Researcher: The target is a glyoxalase/bleomycin resistance protein/dioxygenase from Acidobacteriaceae.

Target sequence: MQLPFVHVELNTKDLEKTKAFYGELCGWEFNDATTEMGPYTTFLQGTLPSGGITTILDAPSPWLPYIGVEDIQAATDKAASLGANVFLRGHEVANVGWLSLLFDPNGTMVGLFQPVKM

Starting minibinder: SNGFVRPVSVLKKKVKGKEYSAYAIREIDGNGKAKLYVAVKEPGKEVKPGDLVPVKKKDIPEKAKELLEKAVKKAEQ

Predicted starting complex, target first:
Amino acid sequence: MQLPFVHVELNTKDLEKTKAFYGELCGWEFNDATTEMGPYTTFLQGTLPSGGITTILDAPSPWLPYIGVEDIQAATDKAASLGANVFLRGHEVANVGWLSLLFDPNGTMVGLFQPVKM
Amino acid sequence: SNGFVRPVSVLKKKVKGKEYSAYAIREIDGNGKAKLYVAVKEPGKEVKPGDLVPVKKKDIPEKAKELLEKAVKKAEQ
Repeated sequence: MQLPFVHVELNTKDLEKTKAFYGELCGWEFNDATTEMGPYTTFLQGTLPSGGITTILDAPSPWLPYIGVEDIQAATDKAASLGANVFLRGHEVANVGWLSLLFDPNGTMVGLFQPVKM
Repeated sequence: SNGFVRPVSVLKKKVKGKEYSAYAIREIDGNGKAKLYVAVKEPGKEVKPGDLVPVKKKDIPEKAKELLEKAVKKAEQ
């Protein structure tokens, strides 16, 4: 069974330049939100996967993809058995779901995500 | 809006050839409420629920340094 990418996240030092670049390159449309912790900008690629862009720190970061899974604990265990270094396991986000953050066997960060069921 | 979590590396230090890293972690829940944590990634260890330390954005550098130094000092013992 193939598991899909369901979401991507980016941290950037310059939100407006980032929006301009991807807006022109990819035709992405952005939804800007203001949070207690600063701006959070989302985008939809017509359908899933969705994406978010933050400016938590004044430094760029790699894109962080999230892979959709049916069982966060089982998927995280399997990732660990395949050589992943688990950072955060099955963290619950209210009304969103559960996620894990891990480093694959080559040190690349990736997320796993189990959404809440309808 | 759909919330998610984004870790961003703040500080790193090597201890006996192994990397310890402090991350700022932004979480947005299903109601759009934002939370911000600092956590330290130690070699070969998972972050436990109590190790996610709530923080305000302005306090990230100081809290990251504090928690990283604590983990490094423990690792040197």

Modeller: All structures and binding effects here are computed, so experiments might show something different.

Researcher: What does A24I do, in the binder's second strand?

Modeller: It is predicted to impair binding. Ala24 only grazes the target's Ile56, whereas isoleucine packs against it. That looks like a good hydrophobic match, so the contacts don't explain the loss. The starting design remains the reference, the best so far.

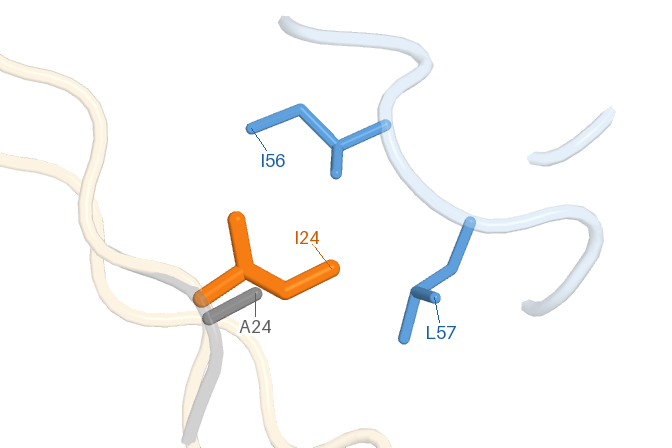
A24I beside the target's Ile56 and Leu57, with the old side chain gray, the new one orange and target residues blue. Here and below, any dashes link polar atoms that lie close in one sampled model; a bond that most other predictions lack is treated as absent in the text.

Researcher: And A39W, in the third strand?

Modeller: Predicted affinity decreases sharply. Ala39 rests against the target's Phe87, and with tryptophan there the complex cannot be modelled reliably. There may be too little room for such a large ring, so alanine stays.

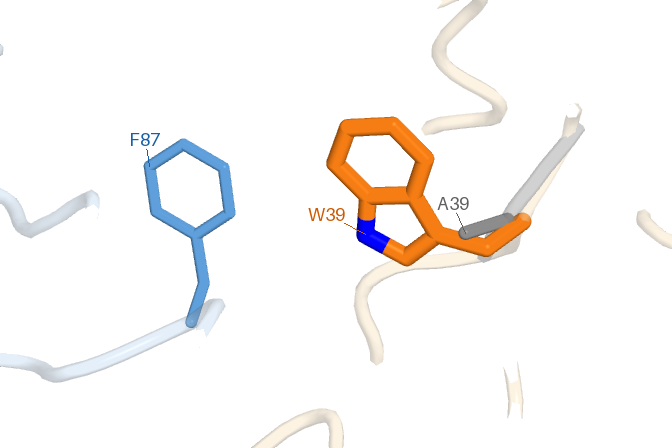
A39W with the target's Phe87.

Researcher: What about V40T, next door?

Modeller: Predicted binding is essentially unchanged. Valine and threonine have similar shapes and both only brush the target's Phe87, so the added hydroxyl probably matters little to the interface. Val40 is kept.

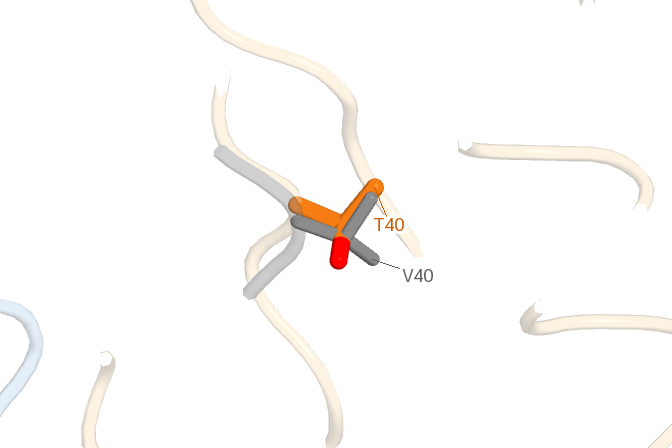
V40T, with no target residue near enough to draw.

Researcher: How does G32L fare, at the start of that strand?

Modeller: This mutant is a better predicted binder and becomes the reference. Gly32 has no lasting contact, while leucine packs against the target's Ala33. Nearby, the binder's Ile28 replaces its Ala34 against the target's Thr35, and Ala34 gains a backbone hydrogen bond to the target's Glu36. The binder's Phe4 also picks up the target's Val96. Leucine may both add nonpolar surface and steady a flexible stretch.

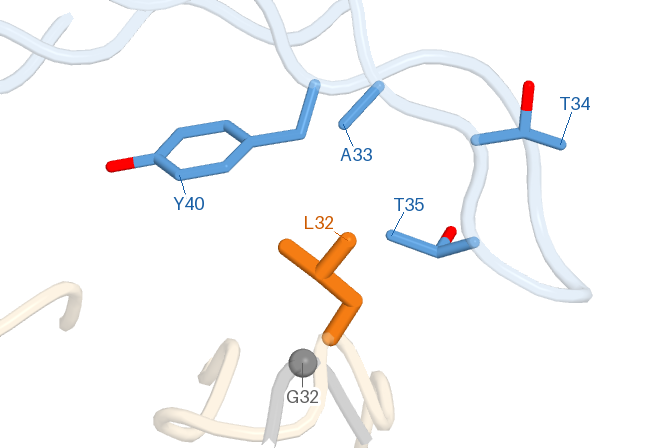
G32L with the target's Ala33, Thr34, Thr35 and Tyr40.

Researcher: What happens with V5Y+R6Y, in the first strand?

Modeller: The pair is predicted to weaken binding greatly and is dropped. Tyr5 keeps valine's backbone hydrogen bond to the target's Tyr66 and its packing on Leu99, adding Leu88, Leu101 and a hydrogen bond to His91. Tyr6 lies along the target's Glu9 to Asn11 but lacks arginine's hydrogen bond to Ser61. Elsewhere, contacts with the target's Val96, Met109 and Leu57 disappear. The rings may shift the binder, though this mutant cannot separate their effects.

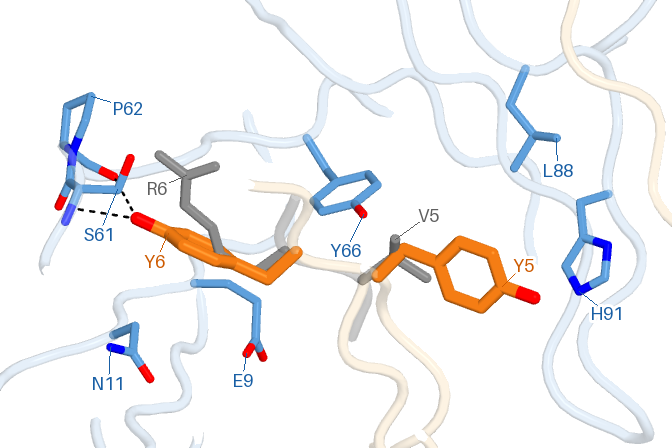
V5Y+R6Y with the target's Glu9, Asn11, Ser61, Pro62, Tyr66, Leu88 and His91.

Researcher: And E27G+K41R, in the second and third strands?

Modeller: Predicted binding is greatly reduced, and the mutant has no dependable pose. In the reference, which stands, Glu27 hydrogen-bonds to the target's His91 and packs on Val93, while Lys41 lies against the target's Phe87 and Phe103. Glycine removes a side chain and could loosen the strand, but the arginine may also contribute.

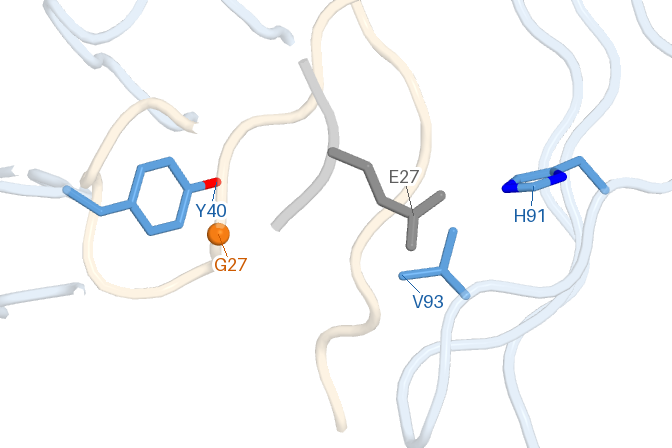
E27G overlaid on the earlier design's pose, with the target's Tyr40, His91 and Val93.

Researcher: What about E27V+K57R, which also involves the helix?

Modeller: This is a much poorer predicted binder, again with an uncertain placement, and is set aside. Valine cannot make Glu27's side-chain hydrogen bond. The binder's Lys57 bonds to the backbone of the target's Ile56 and forms a salt bridge with Asp58. Arginine keeps that charge, so suspicion falls more on position 27, without proof.

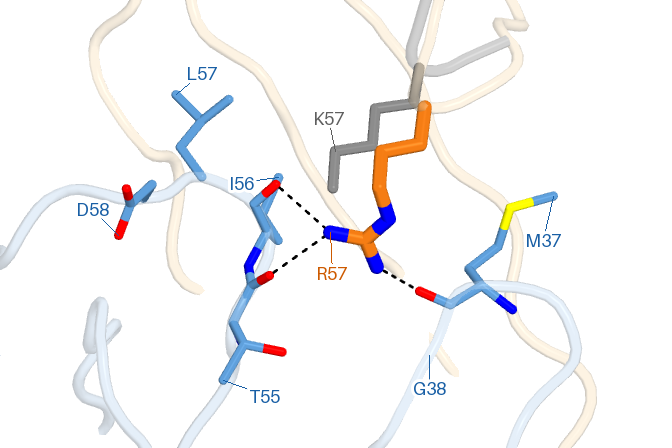
K57R with the target's Met37, Ile56, Leu57 and Asp58.

Researcher: How does K35G+K57A come out?

Modeller: Predicted affinity decreases steeply, with no trustworthy model of the complex, so both lysines stay. The binder's Lys35 hardly meets the target's Met37, but glycine could destabilize the third strand. Alanine at 57 cannot form the salt bridge. Their separate effects are unknown.

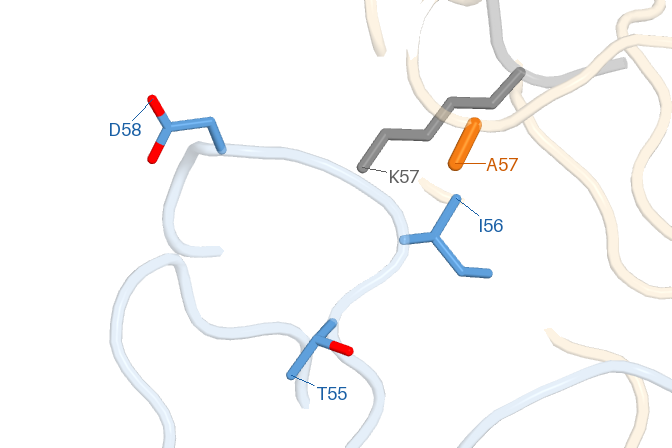
K57A with the target's Thr55, Ile56 and Asp58.

Researcher: And S1Q+G3M, at the N-terminus?

Modeller: Together they are predicted to impair binding, and neither is kept. Ser1 and Gly3 make only glancing contacts, as does Gln1. Met3 packs on the target's His7, Tyr66 and Phe113 and makes backbone hydrogen bonds to His7 and Tyr40. These additions leave the decline unexplained.

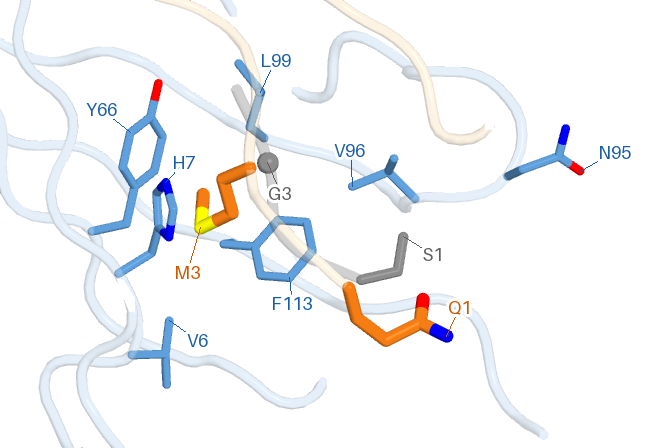
S1Q+G3M with the target's His7, Tyr66, Asn95, Val96 and Phe113.

Researcher: What does K33P do in the third strand?

Modeller: It is predicted to weaken binding severely and is discarded. Lys33 only skims the target's Glu36, yet the mutant cannot be placed with confidence. Proline restricts the backbone and lacks an amide hydrogen, so it plausibly distorts the strand.

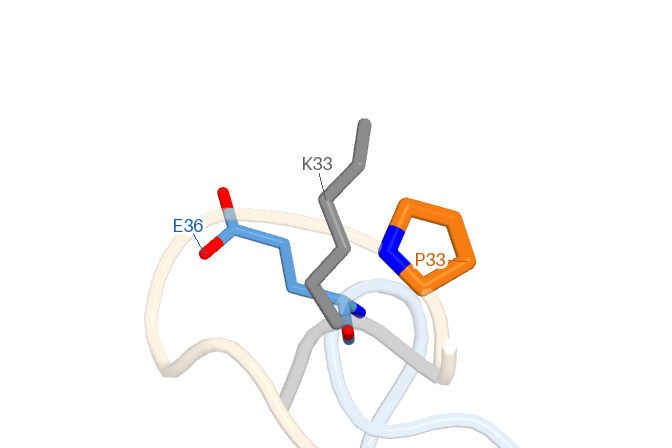
K33P with the target's Glu36.

Researcher: What about R6L+K41F?

Modeller: Predicted binding is improved, making this the new reference. Leu6 gives up arginine's hydrogen bonds to the target's Ser61 and Pro62, keeps packing on Glu9 and Leu64, and adds Leu10 and Asn11. Phe41 retains lysine's contacts with the target's Phe87 and Phe103 and adds Asn85, while the binder's Ile25 also settles against Phe87. A ring probably suits that aromatic patch better than a charge does, but neither mutation can be credited alone.

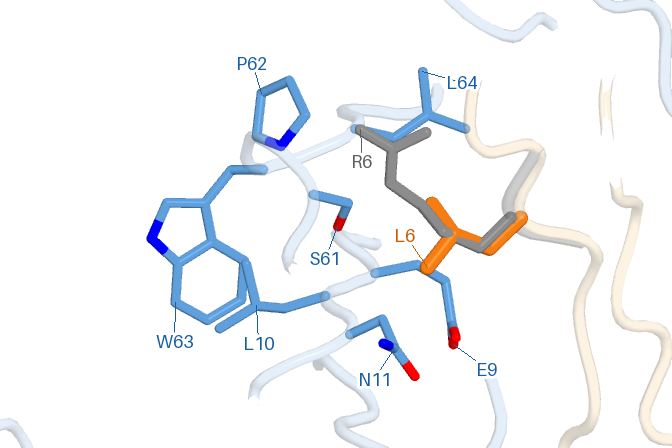
R6L with the target's Glu9, Leu10, Asn11, Ser61, Pro62 and Leu64.

Researcher: And R26Q, in the second strand?

Modeller: Predicted affinity holds about level. Glutamine loses Arg26's salt bridge to the target's Glu9 but preserves the hydrogen bond to Thr54 and the packing on Ile56 and Leu57. The charge seems dispensable, though with no gain Arg26 stays.

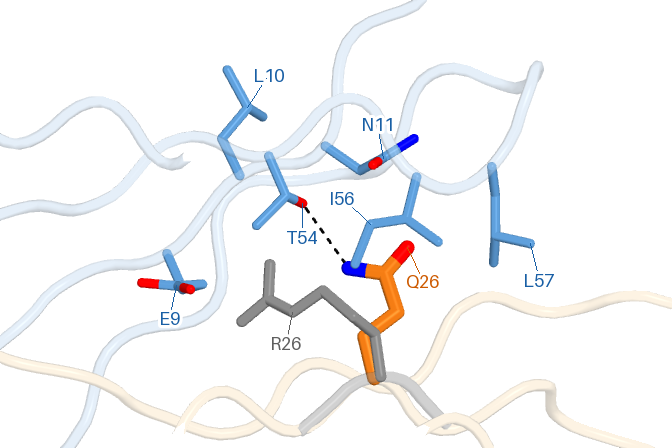
R26Q with the target's Glu9, Thr54, Ile56 and Leu57.

Researcher: How does P7W+R26L compare?

Modeller: Predicted binding is about the same, so the reference stands. Trp7 extends proline's packing on the target's Leu101 and Met109 to Leu64 and Phe87. Leu26 loses both the salt bridge and the hydrogen bond but still lies against the target's Ile56 and Leu57. Both mutations may be neutral, or their effects may cancel.

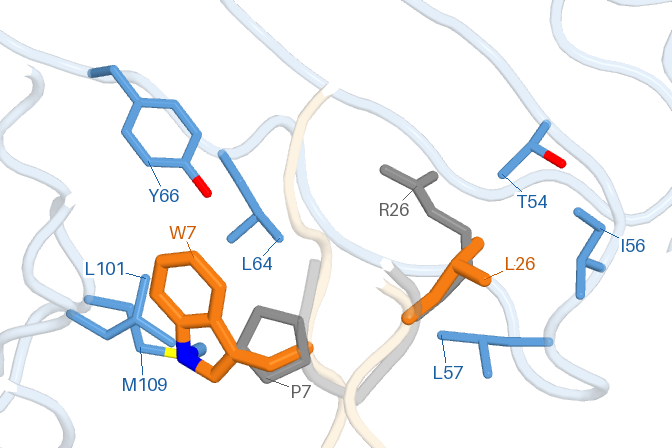
P7W+R26L with the target's Thr54, Ile56, Leu57, Leu64, Leu101 and Met109.

Researcher: What about K57W alone?

Modeller: It leaves predicted binding virtually unchanged and is not adopted. Tryptophan only brushes the target's Ile56 and Asp58, giving up lysine's hydrogen bond and salt bridge. Those bonds therefore look optional, which points toward E27V and K35G as the likelier problems in the earlier pairs.

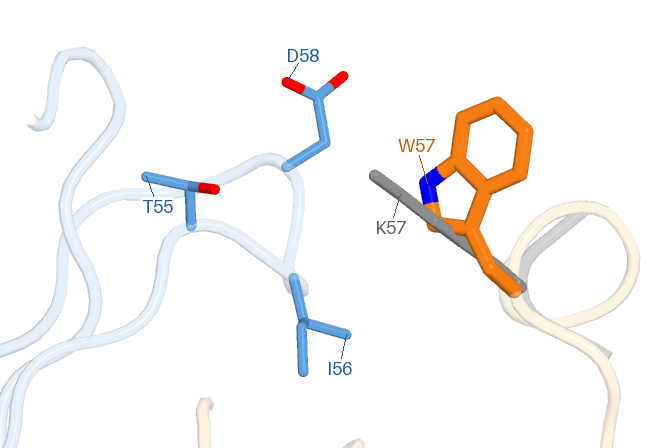
K57W with the target's Thr55, Ile56 and Asp58.

Researcher: What does L6F do in the first strand?

Modeller: This mutant is a poorer predicted binder, so Leu6 stays. The ring still touches the target's Glu9 but leaves Leu10, Asn11 and Leu64 for Tyr40, Gly52 and Thr54. The binder's Arg26 also loses its salt bridge, although R26Q tolerates that. Vacating leucine's site seems the likelier cost.

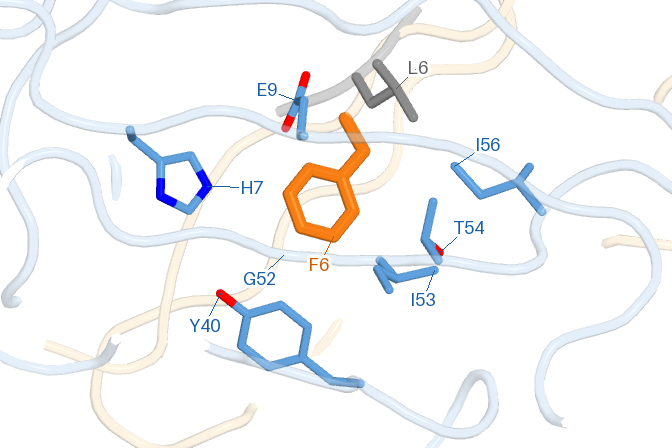
L6F with the target's Glu9, Tyr40, Gly52 and Thr54.

Researcher: And L6Y?

Modeller: Predicted binding is effectively unchanged, and leucine is retained. Tyrosine keeps leucine's contacts and hydrogen-bonds to the backbone of the target's Ser61 and Pro62. Its hydroxyl may hold the ring where phenylalanine does not stay. This also makes Tyr5 the stronger suspect in V5Y+R6Y, though that mutant has a different background.

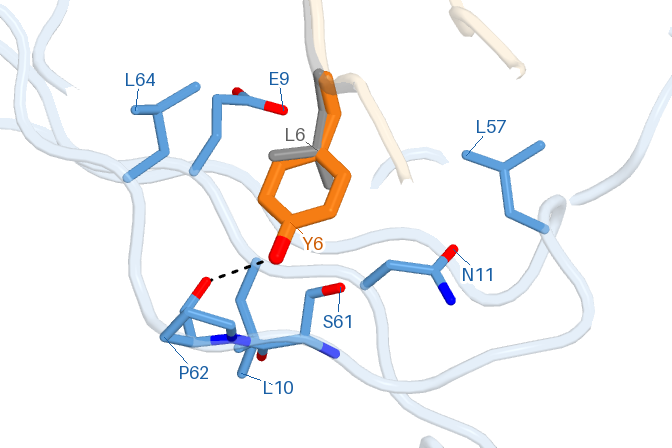
L6Y with the target's Glu9, Leu10, Asn11, Ser61, Pro62 and Leu64.

Researcher: How about P7M?

Modeller: Predicted affinity is much the same, so Pro7 remains. Methionine keeps the target's Leu101 and Met109 and reaches Phe87 and Phe103, but the binder's Ala39 loses its contact with Phe87. One nonpolar contact may simply replace another.

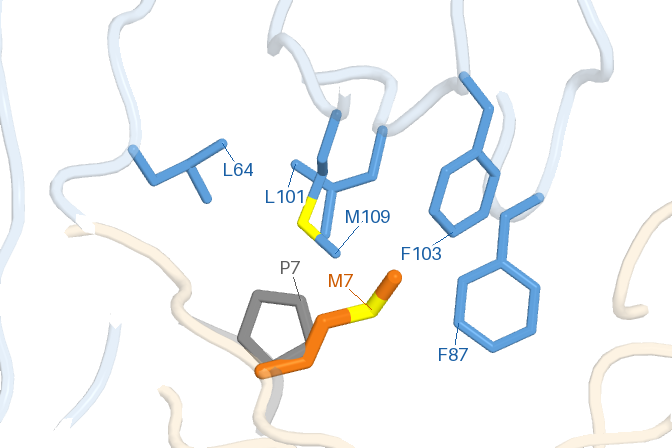
P7M with the target's Phe87, Leu101, Phe103 and Met109.

Researcher: And V5L, in the same strand?

Modeller: It is predicted to improve binding and becomes the reference. Leucine keeps the backbone hydrogen bond to the target's Tyr66 and extends valine's packing on Leu99 to His91, Val93 and Leu101. The binder's Phe4 now meets Leu99 too. Leucine seems to fill this largely hydrophobic site, where tyrosine may be too bulky.

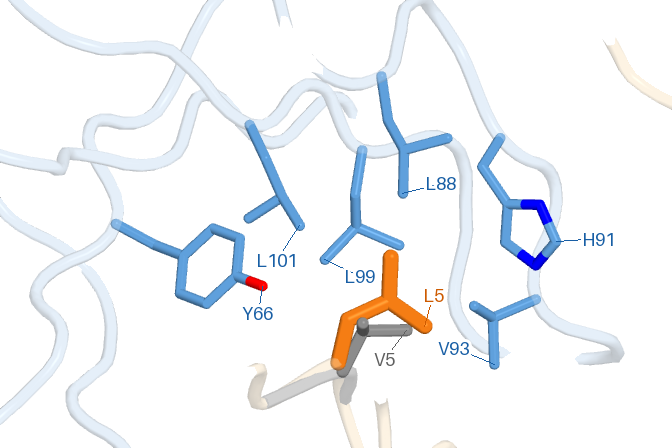
V5L with the target's Tyr66, His91, Val93, Leu99 and Leu101.

Researcher: Which design is best overall?

Modeller: The one carrying V5L+R6L+G32L+K41F. It is a far better predicted binder than the start, and its interface is modelled with confidence.

Final sequence: SNGFLLPVSVLKKKVKGKEYSAYAIREIDGNLKAKLYVAVFEPGKEVKPGDLVPVKKKDIPEKAKELLEKAVKKAEQ

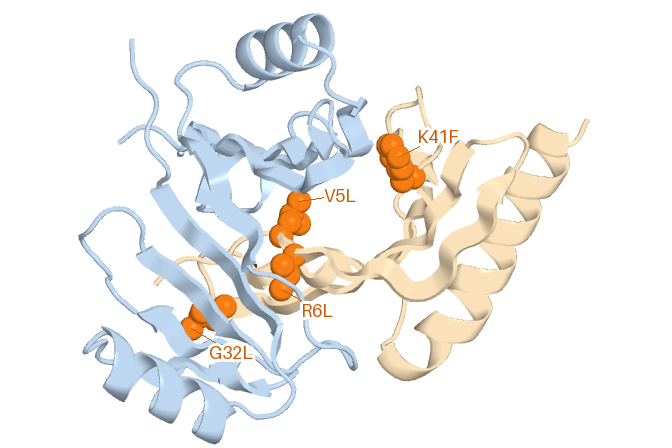
The final complex, with the target pale blue, the binder pale orange and side chains that differ from the start as orange spheres.

Researcher: What does this target want from a binder?

Modeller: The predictions favor well-fitted nonpolar side chains on intact strands. In the binder's first strand, Phe4 covers the target's His7, Tyr66 and Phe113, and Leu5 sits against Val93, Leu99 and Leu101 with its backbone bonded to Tyr66. Position 6 takes leucine or tyrosine beside the target's Leu10 and Leu64, while proline or methionine serves at 7.

The target's Phe87 gathers the binder's Tyr23, Ile25, Val47, a small Ala39 and Phe41, whose benefit appears only together with Leu6. Leucine is favored over glycine at binder position 32. Glu27, bonded to the target's His91, seems worth preserving, although it is never changed alone. The salt bridges from the binder's Arg26 and Lys57 each appear optional.

In the binder, the predictions argue against tryptophan at 39, proline at 33, isoleucine at 24 and phenylalanine at 6. Less certainly, they disfavor tyrosine at 5, new glycines in strands and bulkier residues at the N-terminus. Extra contacts alone do not guarantee better predicted binding.